The target is a PEBP-like protein from Sordariomycetes, and the binder is a 64-residue minibinder.

Target sequence: MQSRSLLALAASGALAATPPGFEPSSETGLLVSYGGVAALDGTVVAKEVTQEAPTIGTQSKLDGTSFAVLMIDLDIPTNNPPETNTLLHWMQTGLTQSSSAITLNTTLGSTSAFLFSVPQDQEAFGPYFGPSPPARIPLSHTYTEIIVDTSDASEEDLSVLKTAAESRQGFNAQTVLTSAGLADKVVAGNFFNVTNPGPVQDATASNSTTGGGNSTNPGSSPSQSPITNAAVSQRGSASLFAAMMAGIALLAL

Starting binder sequence: MTKKEEKIVETLRKIYEEFRASGIEPTKSEFFGIFMQEAKRQGLIDDEDTFIKALEIFDKLEKE

The predicted pose of the binder on its target:
């Protein structure tokens, strides 16, 4: 058993940090932490902790000067199970890496990593949408994060990424990155799982609350925008202004 | 169209009208990001099936 455990680790090919069969692959592990919960190496993570973008980094500083992160759901249900589709959950360009390692405490213990961050004026091509598997087959979805070195990407290359991010459905990393000339620039990655507890729900026969005459929401939407360090768009960005008009006015009461 | 889909359309229209009233023209990403925050707050997008439906609705409205 002991020696088989060591061979199983080596034989899994899981030294590549992207999941088996994912292309373009990387053998460099991406550290992914949701509020201290490590989301890597196929770990099952509770949906509730994944609803905001994670902290991401690598144990060694990468050589690039500009990066993109992509997060892709590999297990979107189709009308022909067990066939699955893909969905882009997140694409953020303009990442830079910290100049020194930072200590993170996660469910895997204390680790030093060079963290990625976004300059304040860099808008996401695909804003983060957290994992939320529906009660369909498959109940468990694999989410893959990859880091792409964009240091030498042209504006045309980035435009290919941006256009692809607008569609989200059927997002194929190999195809999109090849079209952008970036397929050989995946420099880190990892994956984790989120599972709907089930049971699998018959989407047409469900009568959960559809017949209820009472509103399940309050009927009004109290606009609440949690502006923390959300000055990213403060340089006259429409996003910051709209958030202030839609939400902050209510807070100032 | 379901009640949830109608609320998604209403929310999209409301945000568009707020931008228009302010005289600001957002990018697609900015607009959709704000929509996603509001939809999540209202419980309109509670799984990936609903998210995909919202994307489809957004694409139809944009093309009109």
């Amino acid at each position: 058993m002991q020696s088989r455990s060591l061979l199983a680790l080596a034989a899994s090919g899981a030294l590549a940090a992207t999941p088996p069969g994912f292309e373009p692959s990387s053998e460099t592990g991406l550290l992914v932490s949701y509020g201290g919960v490590a989301a890597l190496d196929g770990t099952v993570v509770a949906k509730e902790v994944t609803q905001e973008a994670p902290t991401i980094g690598t144990q060694s500083k990468l050589d690039g000067t500009s990066f993109a992160v992509l997060m892709i759901d590999l297990d979107i249900p189709t009308n022909n199970p067990p066939e699955t589709n893909t969905l882009l959950h997140w694409m953020q360009t303009g990442l830079t890496q910290s100049s020194s390692a930072i200590t993170l405490n996660t469910t895997l213990g204390s680790t030093s990593a060079f963290l990625f961050s976004v300059p304040q004026d860099q808008e996401a091509f695909g804003p983060y949408f957290g994992p939320s598997p529906p009660a369909r087959i498959p109940l468990s979805h694999t989410y893959t994060e990859i880091i792409v070195d964009t240091s030498d990407a042209s504006e045309e290359d980035l435009s290919v990424l941006k256009t692809a991010a607008e569609s989200r459905q059927g997002f194929n990393a190999q195809t999109v990155l090849t079209s952008a000339g970036l397929a050989d620039k995946v420099v880190a990655g990892n994956f984790f799982n989120v599972t709907n507890p089930g049971p699998v729900q018959d989407a047409t026969a469900s009568n959960s609350t559809t017949g209820g005459g009472n509103s399940t929401n309050p009927g009004s939407s109290p606009s609440q925008s949690p502006i923390t360090n959300a000055a990213v768009s403060q340089r006259g960005s429409a996003s910051l202004f709209a958030a202030m008009m839609a939400g902050i006015a209510l807070l100032a009461l | 169209m379901t009640k949830k889909e109608e609320k998604i359309v209403e929310t999209l229209r409301k945000i568009y009208e707020e931008f228009r009233a302010s005289g600001i023209e957002p990018t697609k990403s900015e607009f959709f990001g704000i929509f996603m925050q509001e939809a999540k707050r209202q419980g309109l997008i509670d799984d990936e099936d609903t998210f995909i439906k919202a994307l489809e609705i957004f694409d139809k409205l944009e093309k009109e």

Every structure and binding outcome described here is the output of a computational model; none has been measured in the laboratory.

## D46I

The first mutation is D to I at position 46, in the loop before the binder's helix 3. The mutant is a better predicted binder than the starting design and becomes the parent. D46 offers the target only a hydrogen bond from its backbone to S132. I46 gives that up and sits lightly against the target's F129 and S132, while the binder shifts and its K28 and S29 gain hydrogen bonds to the target. A likely reason is that a greasy side chain suits the neighborhood of F129 better than a charged one.

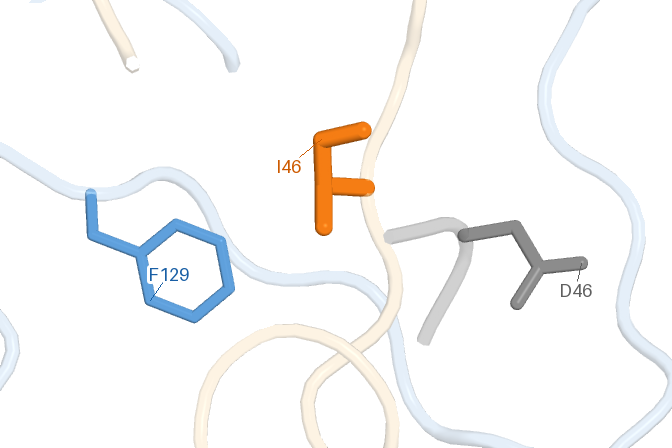
D46I, with the old side chain in gray, the new one in orange and the target's F129 in blue. The close-ups each come from a single predicted structure, whose polar contacts are dashed; the text follows the consensus of the predictions, so the two can differ.

## I24V and F51M

This mutant pairs I to V at position 24, in a loop, with F to M at position 51, on helix 3. Predicted affinity is essentially unchanged, so the parent stays. V24 loses a light touch on the target's L240 and keeps one on R235. M51 still rests against F129 but no longer against R168. Both changes keep the side chains nonpolar, which may be why the modelled interface tolerates them together.

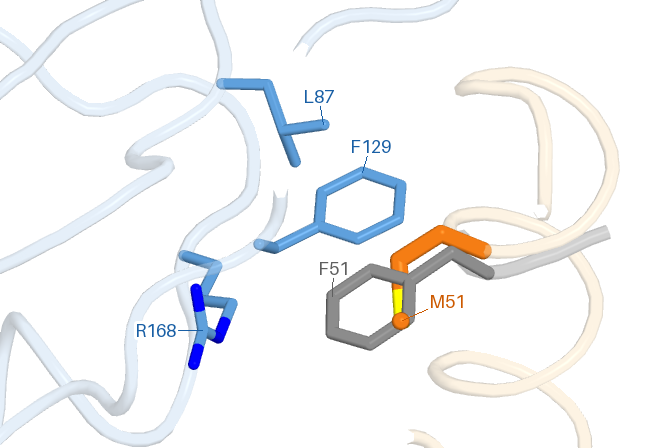
F51M beside the target's L87, F129 and R168.

## S22M

Here S becomes M at position 22, on helix 1. The mutation is predicted to leave binding about where it was, and it is not carried forward. S22 has no lasting contact with the target. M22 reaches A243, and in the shifted pose the binder's F19 also meets M244. The extra nonpolar contact looks real in the model, yet it appears to be worth little at this edge of the interface.

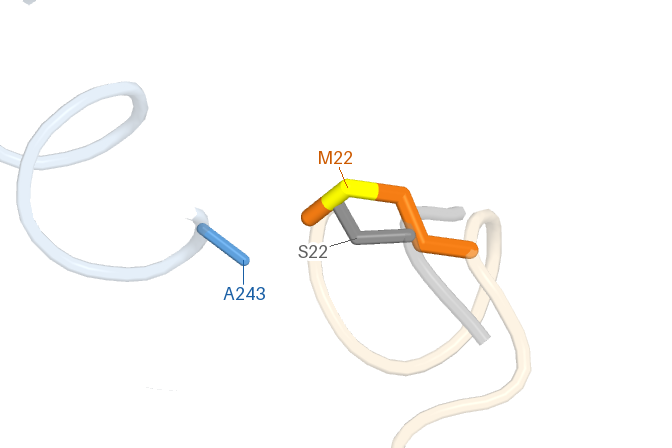
S22M beside the target's A243.

## E48R

The mutation is E to R at position 48, at the start of helix 3. It is predicted to weaken binding severely, and the parent is kept. E48 is among the busiest residues in the parent: it hydrogen-bonds to the target's H141 and Y143, bonds to S132 through both side chain and backbone, and lies against I76, L87, H89 and F129. Its one apparent flaw is the nearby D73, also negative. The model does not settle on a reliable placement for R48, so its new contacts cannot be read. Reversing the charge probably spoils a site that depends on an acid, even with D73 close by.

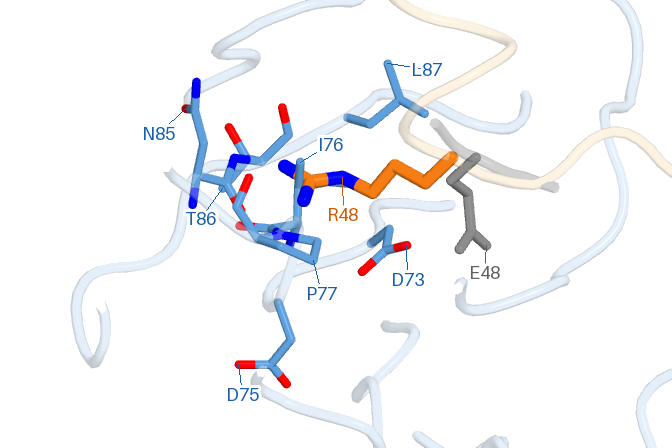
E48R among the target's D73, D75, I76, P77, N85, T86 and L87.

## I45V

I to V at position 45 trims a loop side chain by one carbon. The mutant is a poorer predicted binder than the parent and is set aside. I45 lies against the target's K47, E48 and Q51, whereas V45 only grazes K47. The pose also moves, and the backbone hydrogen bonds from the binder's K28 and S29 to E166 disappear. The smaller side chain probably fills this spot less well.

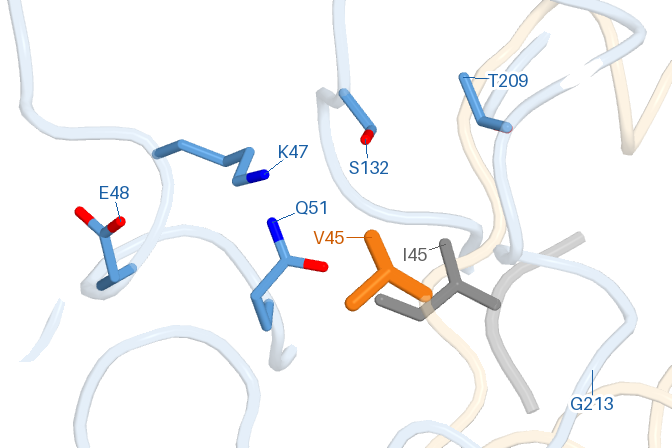
I45V near the target's K47, E48, Q51, S132, T209 and G213.

## I24L and T50E

Two mutations come together: I to L at position 24, in the loop after helix 1, and T to E at position 50, on helix 3. Together they are predicted to improve binding, and the mutant becomes the parent. L24 settles firmly against the target's L240, which I24 only brushes. Position 50 has no lasting target contact before or after. The better nonpolar contact at 24 is a plausible source of the gain, but the two mutations are never separated, so E50 may also contribute.

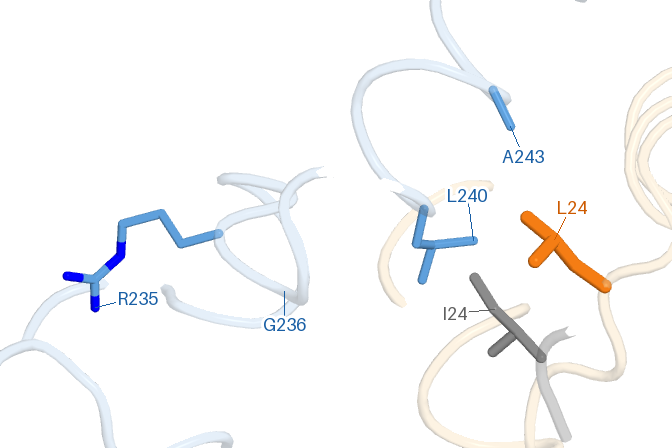
I24L near the target's R235, G236, L240 and A243.

## D49N and I52L

Both mutations lie on helix 3: D to N at position 49 and I to L at position 52. This pair is expected to hurt binding badly, and the parent stays. D49 forms a salt bridge with the target's R136. N49 keeps a hydrogen bond to R136 and the contact with P134, but not the charge pairing. L52 holds on to Q169 and loses I76 and L87. Either loss could matter, and this mutant cannot say which dominates.

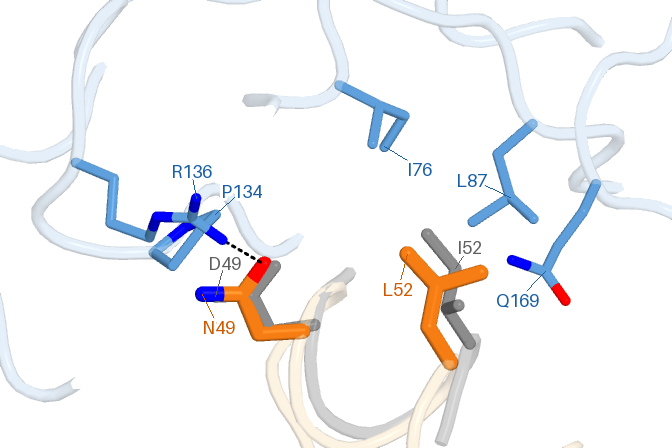
D49N and I52L beside the target's I76, L87, P134, R136 and Q169.

## F51I

The mutation is F to I at position 51, on helix 3. Predicted affinity is far lower, and the parent is retained. I51 still meets the target's F129 but loses R168. That loss alone is a poor explanation, since F51M, tested in an earlier parent, shows it too without a penalty. Here, though, the pose also shifts, and the binder's M36 and I46 come away from F129. The shorter side chain may simply leave this region underfilled.

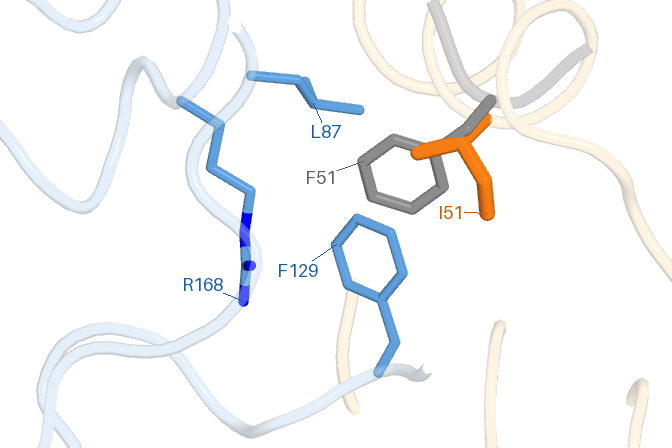
F51I beside the target's L87, F129 and R168.

## D49S and I52M

Positions 49 and 52 change again, now D to S and I to M. The mutant is a much poorer predicted binder, so nothing is carried forward. S49 keeps P134 but loses both contact and salt bridge with the target's R136. M52 retains I76, L87 and Q169 and even adds a backbone hydrogen bond to Q169. The missing charge pair is the clearest deficit on view, though a cost from M52 cannot be excluded.

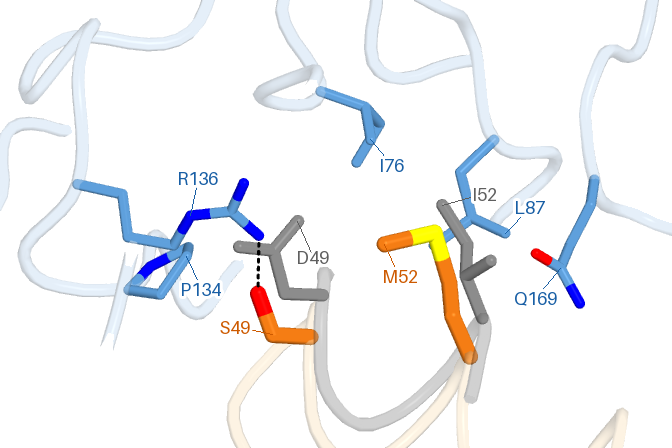
D49S and I52M beside the target's I76, L87, P134, R136 and Q169.

## I52Y

This time I52 changes alone, to Y. The mutation is predicted to impair binding severely, and the parent holds. Y52 keeps all three neighbors of I52, the target's I76, L87 and Q169, and gains hydrogen bonds to N85 and Q169. The contact list therefore does not explain the result. Y is much larger than I, and the pose shifts, so a poor fit is possible but unproven.

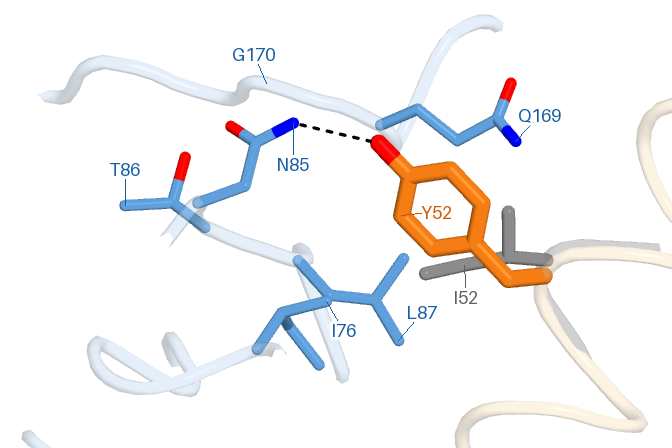
I52Y among the target's I76, N85, T86, L87, Q169 and G170.

## M36F and G43Y

M becomes F at position 36, on helix 2, and G becomes Y at position 43, in the following loop. The pair is predicted to make no real difference, and the parent stays. F36 broadens the contact from the target's F129 to P127 and Y128 as well, while Y43, like G43, finds no lasting partner. The binder's I45 loses Q51 as the pose shifts, which may offset the gain.

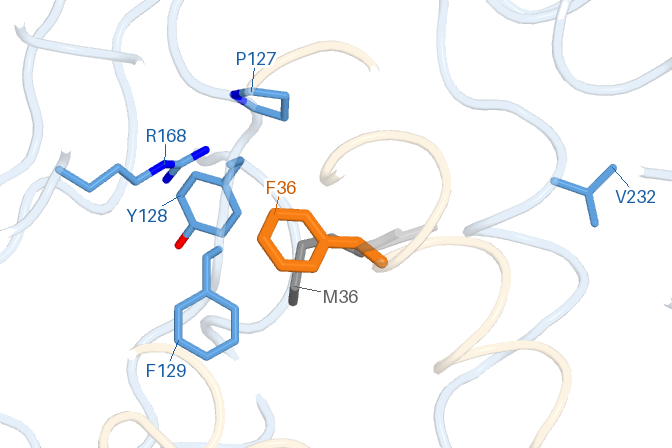
M36F among the target's P127, Y128, F129, R168 and V232.

## M36I and I45D

The mutations are M to I at position 36, on helix 2, and I to D at position 45, in the loop before helix 3. Predicted affinity is higher, and this mutant becomes the parent. I36 touches the target's P127 as well as F129. D45 exchanges a contact with Q51 for a salt bridge with K47, a natural match of opposite charges. Elsewhere, the binder's K40 gains a hydrogen bond to the backbone of Q51, while K28 and S29 lose backbone bonds to E166. The credit belongs to the pair, as neither mutation is tested alone.

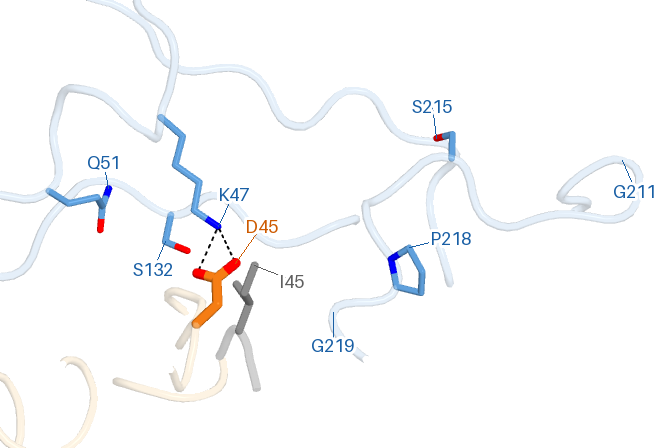
I45D near the target's K47, Q51, S132, G211, S215, P218 and G219.

## E30Q

E to Q at position 30, on helix 2, removes a negative charge that sits near the target's E123. Even so, binding is predicted to stay about the same, and the parent is unchanged. Q30 makes only slight contact with E123. The repulsion that the swap should relieve is apparently too weak, or too exposed to water, to count for much.

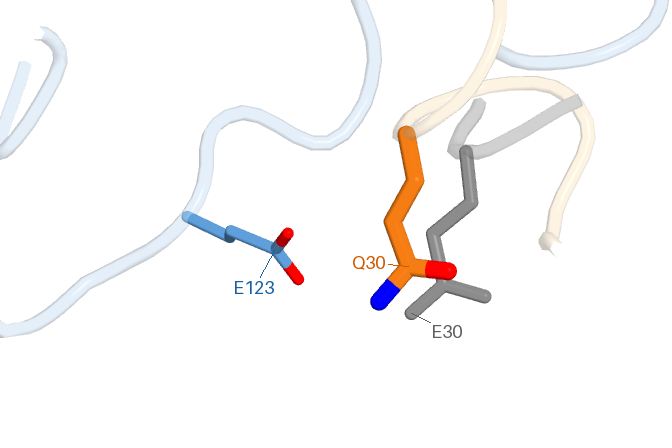
E30Q beside the target's E123.

## S22M and G33L

S to M at position 22, on helix 1, returns alongside G to L at position 33, on helix 2. The mutant is predicted to bind no better and no worse than the parent, which remains. M22 finds no lasting contact this time. L33 rests against the target's P127, which G33 merely brushes, and the binder's S29 gains a hydrogen bond to E166. These additions seem to bring little, and the contacts do not show why.

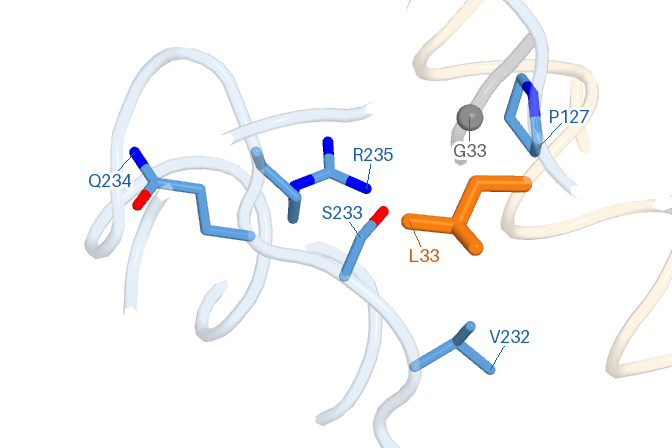
G33L among the target's P127, V232, S233, Q234 and R235.

## Q37I and L55M

Q becomes I at position 37, on helix 2, and L becomes M at position 55, on helix 3. Together they are expected neither to help nor to hurt, so the parent stands. I37 gains the target's F241, and M55 adds Q169 to its existing contact with R168. Against that, the binder's I36 loses P127 as the pose moves. Gains and losses may roughly cancel.

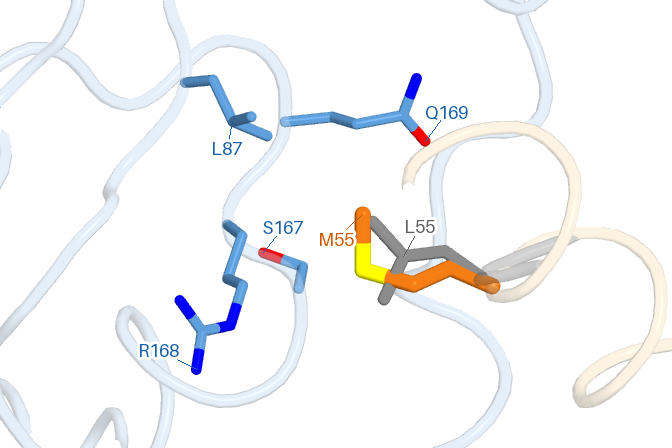
L55M beside the target's L87, S167, R168 and Q169.

## L24F and E30L

This mutant carries L to F at position 24, in the loop after helix 1, and E to L at position 30, on helix 2. Predicted binding is much the same, and the parent is kept. F24 rests against the target's I248 just as L24 does. L30 loses the negative charge near E123, and its backbone now hydrogen-bonds to that residue. With one nonpolar contact simply replacing another at 24, little change there is unsurprising.

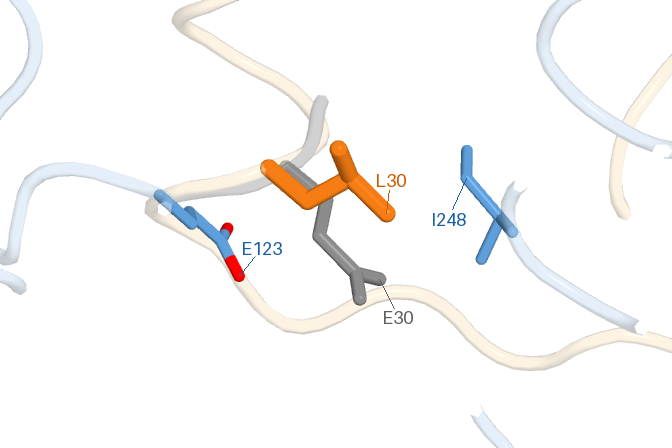
E30L beside the target's E123 and I248.

## K28G and I46Y

K to G at position 28, at the start of helix 2, is combined with I to Y at position 46, in the loop before helix 3. The pair is predicted to weaken binding greatly, and the parent stays. G28 has no side chain to lay against the target's E166, which K28 does. Y46 keeps both the contact with F129 and the backbone hydrogen bond to S132. Around them, the binder's I36 loses F129 and K40 loses its bond to Q51. Loss of the positive side chain beside E166 may contribute, but the two mutations cannot be separated.

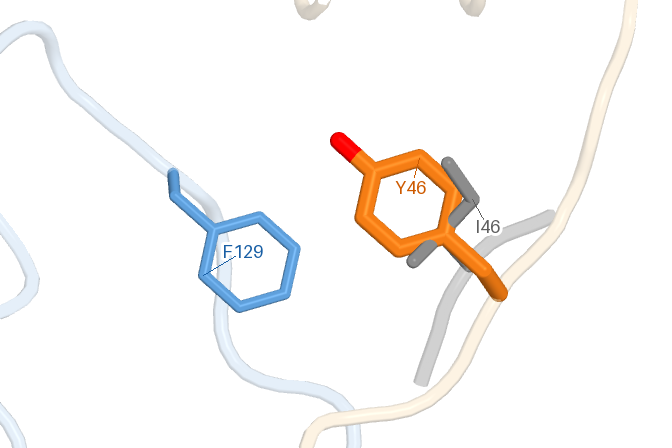
I46Y beside the target's F129.

## T27D

T to D at position 27 places a negative charge in the loop just before helix 2. The mutation is predicted to leave affinity roughly level, and the parent is unchanged. T27 only skims the target's E166. D27 forms a salt bridge with K162 but also lies near E123 and E166, both negative. Attraction and repulsion plausibly balance.

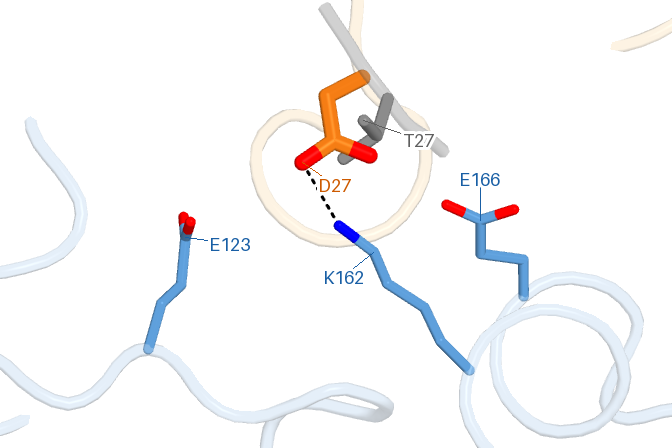
T27D beside the target's E123, K162 and E166.

## The best design

The best design overall is the parent set by M36I and I45D, which also carries D46I, I24L and T50E. It is a far better predicted binder than the starting design, and its modelled interface is confident.

Final binder sequence: MTKKEEKIVETLRKIYEEFRASGLEPTKSEFFGIFIQEAKRQGLDIDEDEFIKALEIFDKLEKE

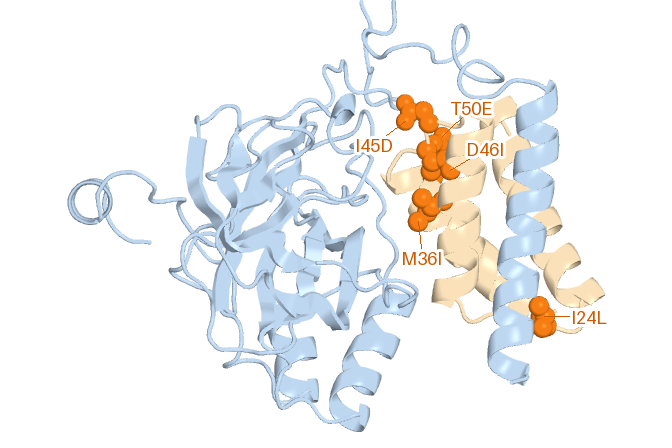
The whole final complex, with the target in pale blue, the binder in pale orange and the side chains that differ from the start as orange spheres.

## What this target wants from a binder

The predictions favor a binder that anchors itself through helix 3. Position 48 wants an acid, E, facing the target's S132, H89, H141 and Y143; a positive charge there is the change to avoid. Position 49 appears to want D, paired with R136, although both replacements, N and S, are tested alongside changes at 52. Position 52 favors I against I76, L87 and Q169: Y fails on its own, while L and M appear only in poor pairs. Position 51 favors F; I is costly, and M is tolerated in its single, paired test.

Around F129, the predictions favor nonpolar side chains. I at 46 improves on D, and I at 36 belongs to a successful pair. At 45, trimming I to V hurts, while D, facing K47, does well alongside I36. Position 24 suits a nonpolar residue near L240 and I248, with L the best supported.

Near E166, keeping K at 28 is prudent, though its loss is tested only together with I46Y. Positions 22, 27, 30 and 33 look forgiving, so new contacts there promise little. The broader lesson is to protect the helix 3 anchors first, match charges where the target offers K47 and R136, and not to assume that more contacts mean better predicted binding.